A nanobody at the surface of PurS

The target is PurS, a subunit of the purine biosynthesis enzyme phosphoribosylformylglycinamidine synthase, from an unclassified Synechococcus. Its site pairs a stretch of strand with a neighboring helix, mostly acidic but bearing an arginine.

Target sequence: MPRYQARVLVNLRSSVLDPAGEATRSAAFRLGVDGVSKLRIGKAVELELEAPDEDEARRRLELLSDRLLANPVIENWTLELQQA

Starting nanobody: EVQLLESGGGLVQPGGSLRLSCAASGRTFSFLAMAWFRQAPGKERELVSEITSGGKTKYADSVKGRFTISRDNSKNTLYLQMNSLKPEDTAVYYCNAKQPASGGSIDYWGQGTLVTVSS

A model of the two together, with the target as the first chain:
């Protein structure tokens, strides 16, 4: 059965406040890195799975992303998928 | 973000050949499903061919047997070999990449390269 490598990037929607991002931006200023106008923090989820074809791998990864990896109320995700 | 840049278009006689290239910027090229679309004057943009990240290909009936899509992940480049060109192949050809995302997919498009098939 073909093996697939995937990366799911999960980020807060732009309309959602990101306190960790703001705290990090403030810390960057204190380190002497000024000029950072936007700083948003998300997560990268990397995984491998076996699936019969790329369409099925994509469907499973979309289900996983929608149901488990991202909170659909406050987060968006993108998927990178490649056959290994 | 993915940036796509097509090249290789030009004027060619019927029966001739051209090879289109699409250079992709970014480390994510190998993860993307890629495609060629074309838009003839006065017509809607149509799918010509597509290739998955794993190399599985599909073709529009109008080009099957004449066009070959391929990718070189080491060069971040998508190709379209066009043989036995006909006047109806005249169009602006666009490179496309699709990335699955919440709420659907994100499409990335190149600027297009013009192919004219005329005697």
């Amino acid at each position: 059965m073909p093996r697939y490598q995937a990366r799911v990037l999960v980020n807060l929607r732009s309309s959602v406040l990101d306190p960790a991002g703001e705290a990090t931006r403030s810390a960057a200023f204190r380190l002497g890195v000024d000029g950072v106008s936007k700083l948003r923090i998300g997560k990268a989820v990397e995984l491998e799975l076996e699936a019969p074809d790329e369409d099925e791998a994509r469907r499973r990864l979309e289900l996983l992303s929608d149901r488990l990896l991202a909170n659909p109320v406050i987060e968006n995700w993108t998927l990178e998928l490649q056959q290994a | 973000e993915v940036q796509l840049l097509e090249s290789g278009g030009g004027l060619v006689q019927p029966g001739g050949s051209l090879r289109l290239s699409c250079a992709a910027s970014g480390r994510t090229f190998s993860f993307l499903a890629m495609a060629w679309f074309r838009q003839a004057p006065g017509k809607e943009r149509e799918l010509v061919s597509e290739i998955t990240s794993g190399g599985k290909t599909k073709y529009a009936d109008s080009v099957k047997g004449r066009f070959t899509i391929s990718r070189d992940n080491s060069k971040n480049t998508l190709y379209l070999q066009m043989n036995s060109l006909k006047p109806e192949d005249t169009a602006v050809y666009y490179c496309n990449a699709k990335q699955p995302a919440s709420g659907g997919s994100i499409d990335y498009w190149g600027q297009g390269t013009l192919v004219t098939v005329s005697s």

All structures here are modeled, and every effect on binding is a prediction drawn from them. Numbering is sequential along each chain, not an antibody scheme. Each candidate alters the nanobody's parent sequence, meaning the best design so far.

Candidate 1. P100L replaces a CDR3 proline that rests against target R58 and L79 and shares a backbone hydrogen bond with L79. Relative to the parent sequence, the change is predicted to weaken the association. No reliable binding arrangement emerges, perhaps because leucine is too bulky for this spot between helix and strand.

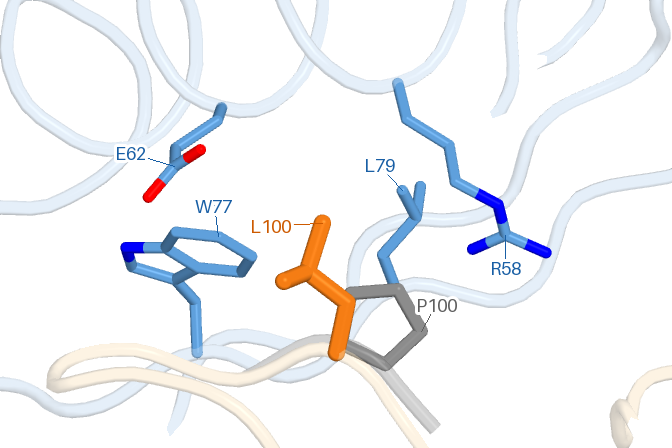
P100L near target R58, E62, W77 and L79, with the old side chain gray, the new one orange and target residues blue. In every panel, a dashed line is a polar contact in that particular model; the text follows the consensus of the predictions, so the two can differ.

Candidate 2. Q99K and S102L both alter CDR3. Q99 only grazes target T78, L79 and E80, while S102 nestles against target N76 and W77 and hydrogen-bonds to N76 and the W77 backbone. The variant is predicted to bind much less strongly than the parent sequence, and its placement is uncertain. Leucine lacks serine's hydroxyl, a plausible cost, but either change could be responsible.

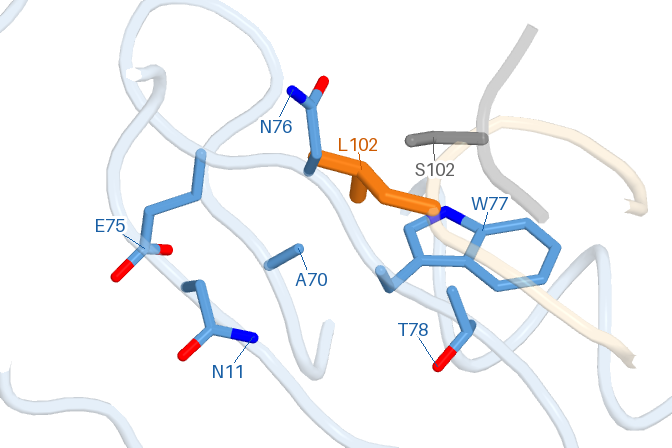
S102L, overlaid on the parent's pose, near target E75, N76, W77 and T78.

Candidate 3. F31S removes a CDR1 ring lying against target E80, L81 and Q82, and S102A removes the hydroxyl beside target N76 and W77. The predicted verdict is far worse, with no dependable binding geometry. Packing surface and a hydrogen-bonding group disappear together, so their costs cannot be separated.

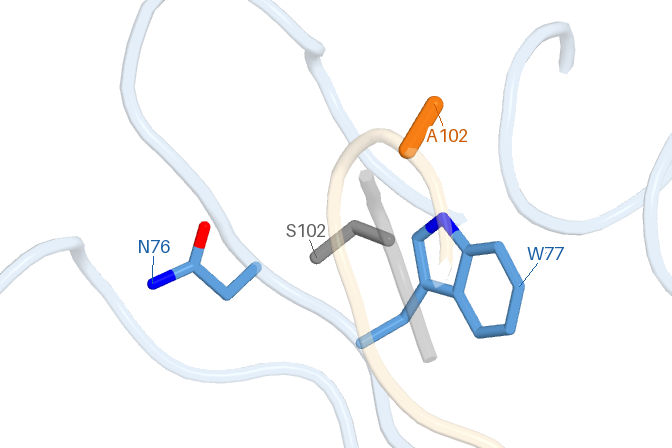
S102A beside target N76 and W77.

Candidate 4. A33I enlarges a CDR1 alanine that has no consistent contact with the target. The change is predicted to benefit binding. I33 packs against target R58, and binder K56 gains a salt bridge with target D55. Arginine has a hydrocarbon stem beneath its charged tip, and isoleucine probably supplies the reach to meet it. A33I enters the parent sequence.

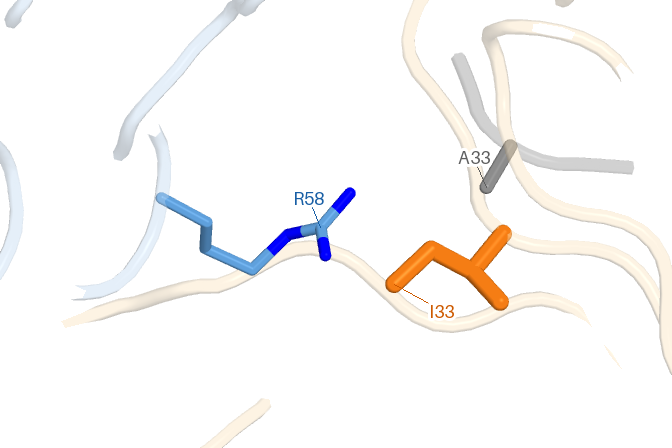
A33I beside target R58.

Candidate 5. F31N and I106M replace a phenylalanine that now leans on target E80 and a CDR3 isoleucine that merely brushes target T78. Together they are predicted to weaken the association greatly, and the complex cannot be modeled with confidence. As in candidate 3, losing the ring may matter, but again a second change clouds the reading.

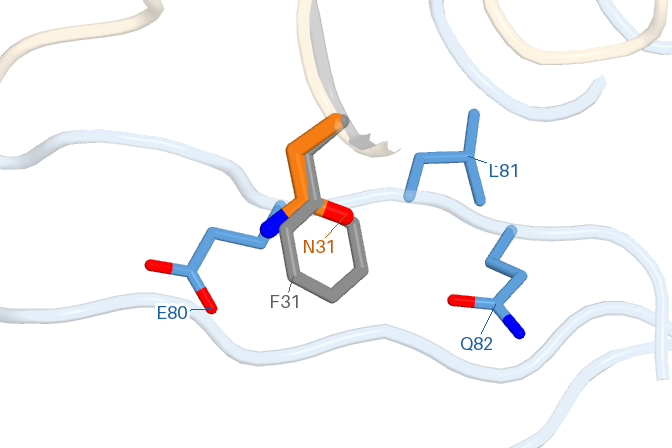
F31N, overlaid on the parent's pose, near target E80, L81 and Q82.

Candidate 6. S102Y alone replaces the serine bonded to target N76 and W77. This variant appears, in the model, to bind less strongly than the parent sequence, and it has no well-defined position on the target. Tyrosine keeps a hydroxyl but holds it far from the backbone, probably beyond the partners that serine reaches.

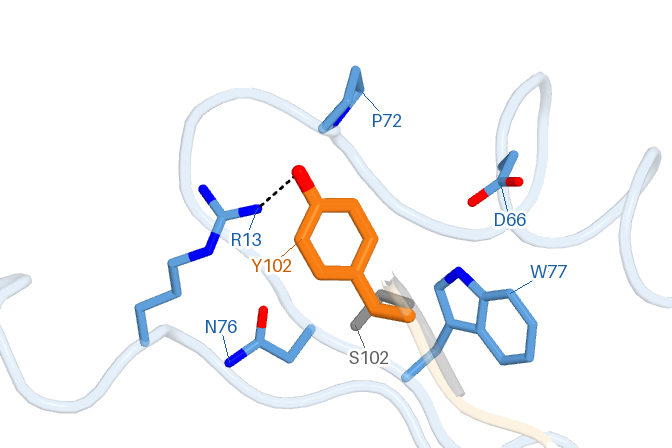
S102Y among target R13, D66, P72, N76 and W77.

Candidate 7. A101V enlarges the alanine resting on target T78, and S102F replaces the adjacent serine that engages target N76 and W77. The computed call is far worse, with no trustworthy arrangement of the chains. Added bulk may crowd the loop where it runs along the strand, though valine's own effect is unknown.

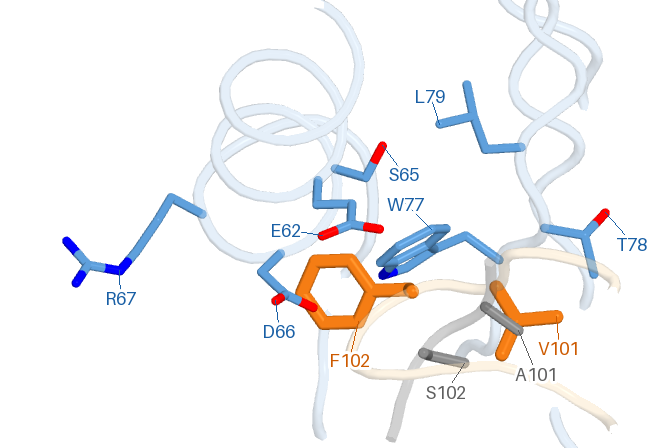
A101V and S102F, overlaid on the parent's pose, near target E62, D66, W77, T78 and L79.

Candidate 8. T52Y replaces a CDR2 threonine that touches and hydrogen-bonds to target E54. The change is predicted to be neutral for binding. Y52 lies against target E54 and D55 without the hydrogen bond, so broader packing may offset the lost polar contact. The parent sequence keeps threonine.

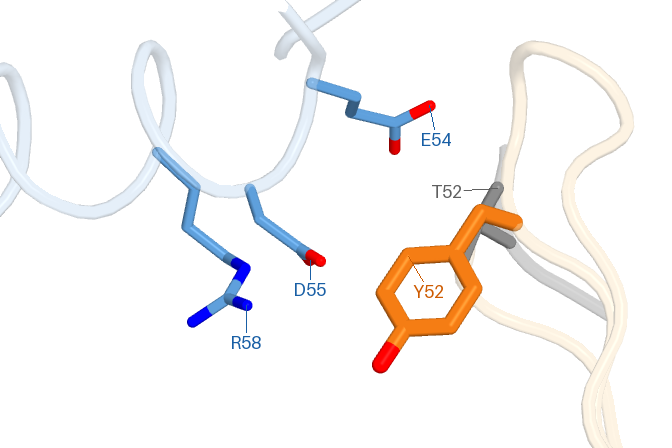
T52Y near target E54, D55 and R58.

Candidate 9. G54S alters a CDR2 glycine whose backbone hydrogen-bonds to target E54, and K98R alters a CDR3 lysine with no lasting target contact. The pair is predicted to strengthen the association. Binder S54 keeps the backbone bond and adds a side-chain bond to target E54, while binder P100 gains contact with target E62. R98 also makes no steady contact. A hydroxyl donating to a carboxylate is the likelier explanation, but neither change is tested alone. Both are carried forward.

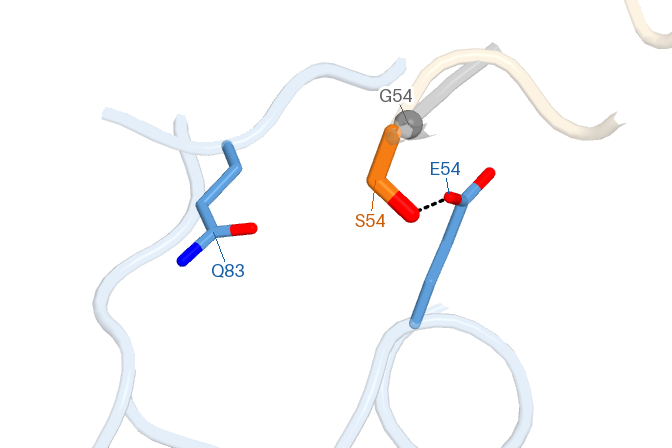
G54S near target E54 and Q83.

Candidate 10. P100S replaces the proline that now touches target R58, E62 and L79. This variant is expected to bind more strongly than the parent sequence. S100 preserves the backbone bond to L79, packs against E62 and L79, and hydrogen-bonds to both R58 and E62. Binder S54 also settles against target E54. A small hydroxyl group can both donate and accept hydrogen bonds, which probably suits these oppositely charged neighbors better than proline or leucine does. The change is kept.

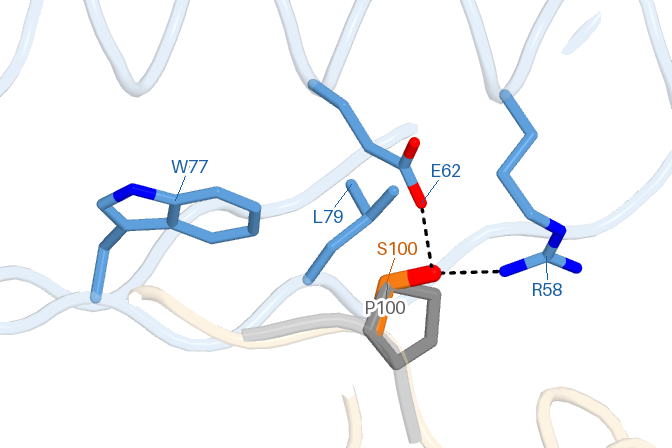
P100S near target R58, E62, W77 and L79.

Candidate 11. Q99N shortens a glutamine that by now hydrogen-bonds to the backbone of target L79. The predicted result is far worse, and no convincing complex is obtained. Asparagine offers the same amide on a chain one carbon shorter, which suggests that reach matters here.

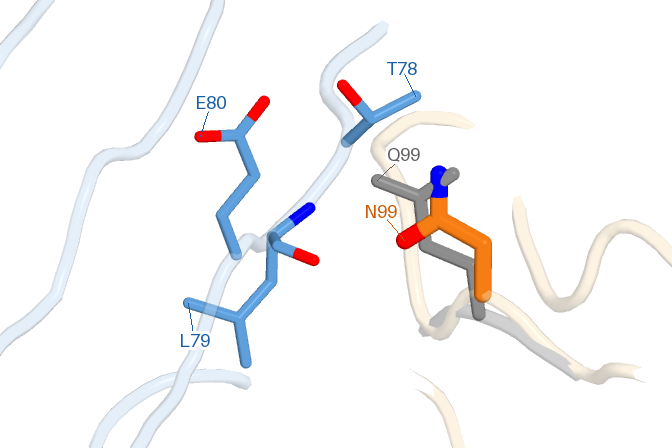
Q99N, overlaid on the parent's pose, near target T78, L79 and E80.

Candidate 12. S30T alters a CDR1 serine hydrogen-bonded to target Q82, and K56R alters the CDR2 lysine paired with target D55. The combination is predicted to favor binding. T30 only skims Q82, whereas R56 keeps the salt bridge and also packs against D55. Arginine's broad charged group may explain the gain, although the two effects are not isolated. Both changes join the parent sequence.

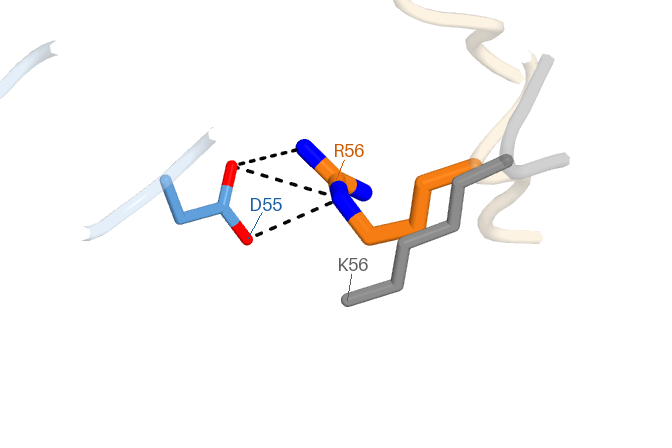
K56R beside target D55.

Candidate 13. I33P replaces the isoleucine on target R58, and S54G removes the side chain that touches and bonds to target E54. Relative to the parent sequence, the predicted association is much weaker. P33 still meets R58, but G54 retains only its backbone bond. Binder K58 gains a salt bridge with target D55 and binder Q99 gains contact with target T78, evidently without compensating. The missing hydroxyl, backbone strain from proline, or both may be at fault.

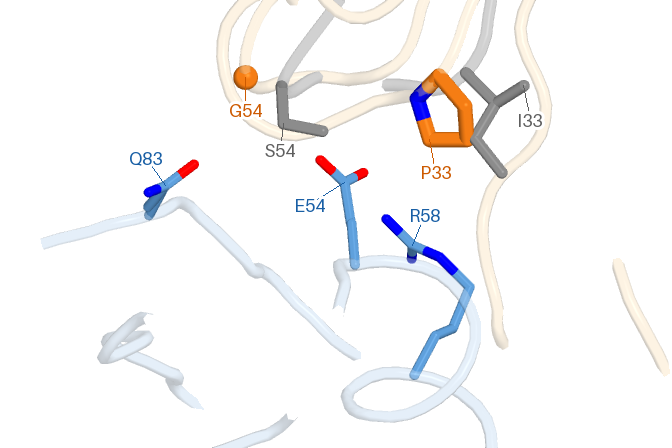
I33P and S54G near target E54, R58 and Q83.

Candidate 14. S102G strips the side chain from the serine that engages target N76 and W77. The model suggests that this variant binds less strongly than the parent sequence. Only the backbone-to-backbone bond with W77 survives. Since glycine and tyrosine each impair predicted binding on their own, the position seems to need a hydroxyl held close to the backbone.

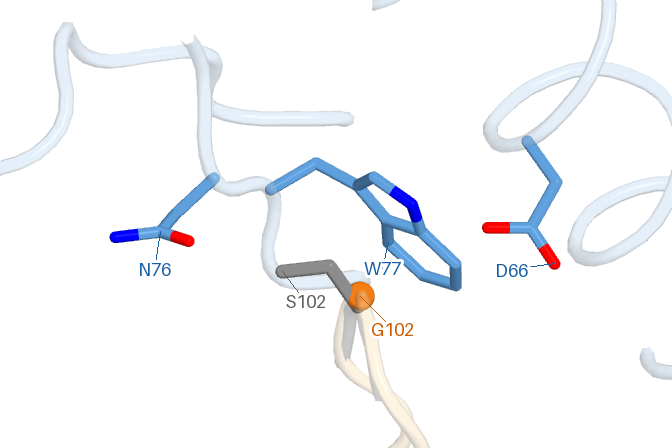
S102G near target D66, N76 and W77.

Candidate 15. S53V replaces a CDR2 serine whose backbone bonds to target E54 and whose side chain bonds to the backbone of target L81. The computed call is no real difference. V53 keeps the first bond and loses the second, so this hydroxyl apparently contributes little. The parent sequence is unchanged.

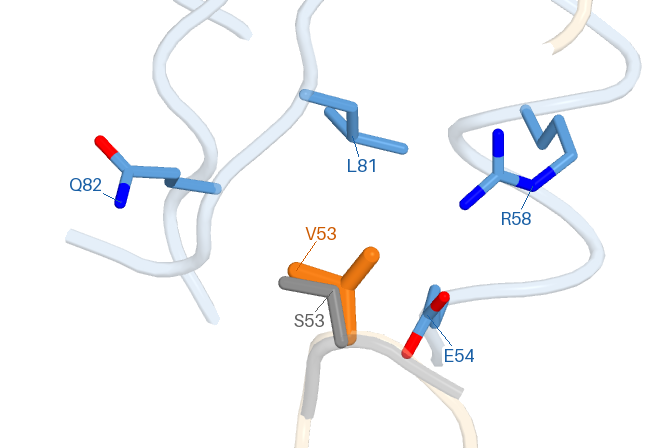
S53V near target E54, R58, L81 and Q82.

Candidate 16. I33E and S54K put charges in place of the isoleucine on target R58 and the serine bonded to target E54. They are predicted to be highly detrimental to binding. Binder E33 packs against R58 and forms a salt bridge with it, but also approaches the like charge of target E54. Binder K54 lies against target Q83 instead of pairing with E54. Binder T52 and S53 lose their bonds to E54, and S53 also loses its bond to target L81. Repulsion and lysine's length may both disturb the CDR2 network, outweighing the new salt bridge.

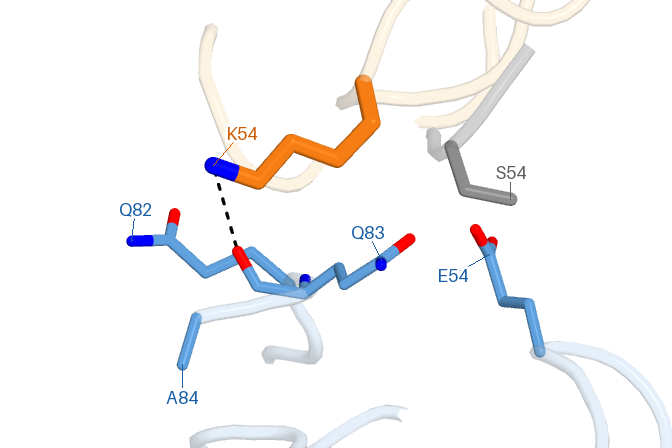
S54K near target E54, Q82, Q83 and A84.

Candidate 17. T52N replaces the threonine hydrogen-bonded to target E54. The change is predicted to strengthen the association. N52 packs against E54 and hydrogen-bonds to target D55. Its amide probably engages both acidic residues to better effect than threonine, or than tyrosine, which offered packing alone. The change is kept.

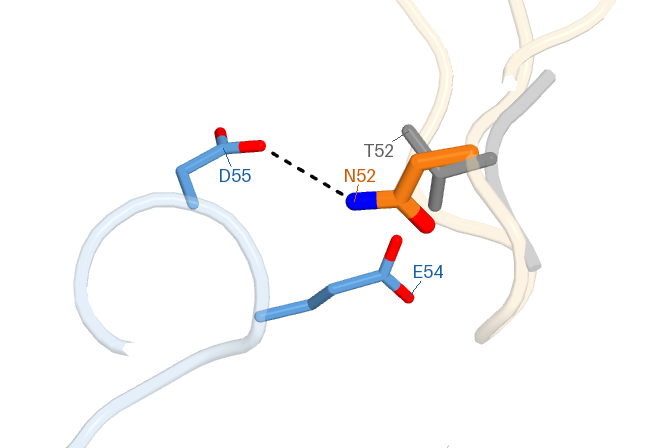
T52N beside target E54 and D55.

Candidate 17 is the best design overall, carrying S30T, A33I, T52N, G54S, K56R, K98R and P100S. Its interface is modeled with confidence, and it is predicted to bind far better than the starting nanobody.

Final sequence: EVQLLESGGGLVQPGGSLRLSCAASGRTFTFLIMAWFRQAPGKERELVSEINSSGRTKYADSVKGRFTISRDNSKNTLYLQMNSLKPEDTAVYYCNARQSASGGSIDYWGQGTLVTVSS

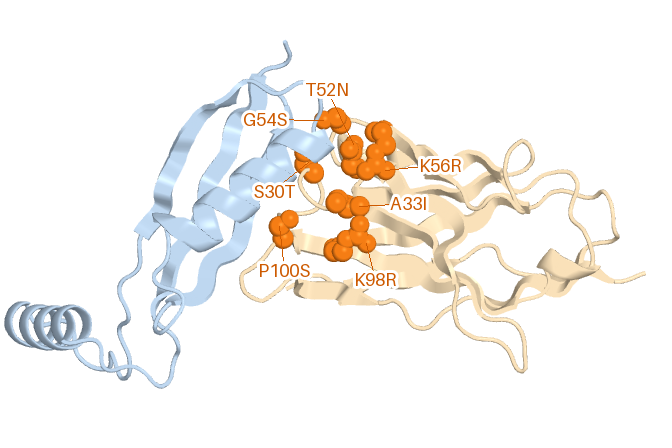
The final complex, with the target pale blue, the binder pale orange and side chains that differ from the start shown as orange spheres.

Along the target strand, the predictions favor a close-fitting CDR3 with backbone bonds to target W77 and L79. Binder position 99 prefers glutamine, long enough to reach the L79 backbone. Position 100 suits a serine bridging target R58 and E62, and position 102 a serine bonding to target N76 and W77. Between them, binder A101 rests on target T78. Binder F31 covers target E80 and seems worth keeping, although it is never changed alone.

Along the helix, the predictions favor isoleucine at binder position 33 against target R58, and hydrogen-bond donors facing target E54 and D55. These are asparagine at binder position 52 and, on the evidence of paired changes, serine at 54 and arginine at 56. Position 53 tolerates valine.

The models discourage bulky side chains at binder positions 100 and 102, a shorter amide at 99, and loss of the hydroxyl at 102. With less certainty, they also argue against proline or an acid at 33, and glycine or lysine at 54.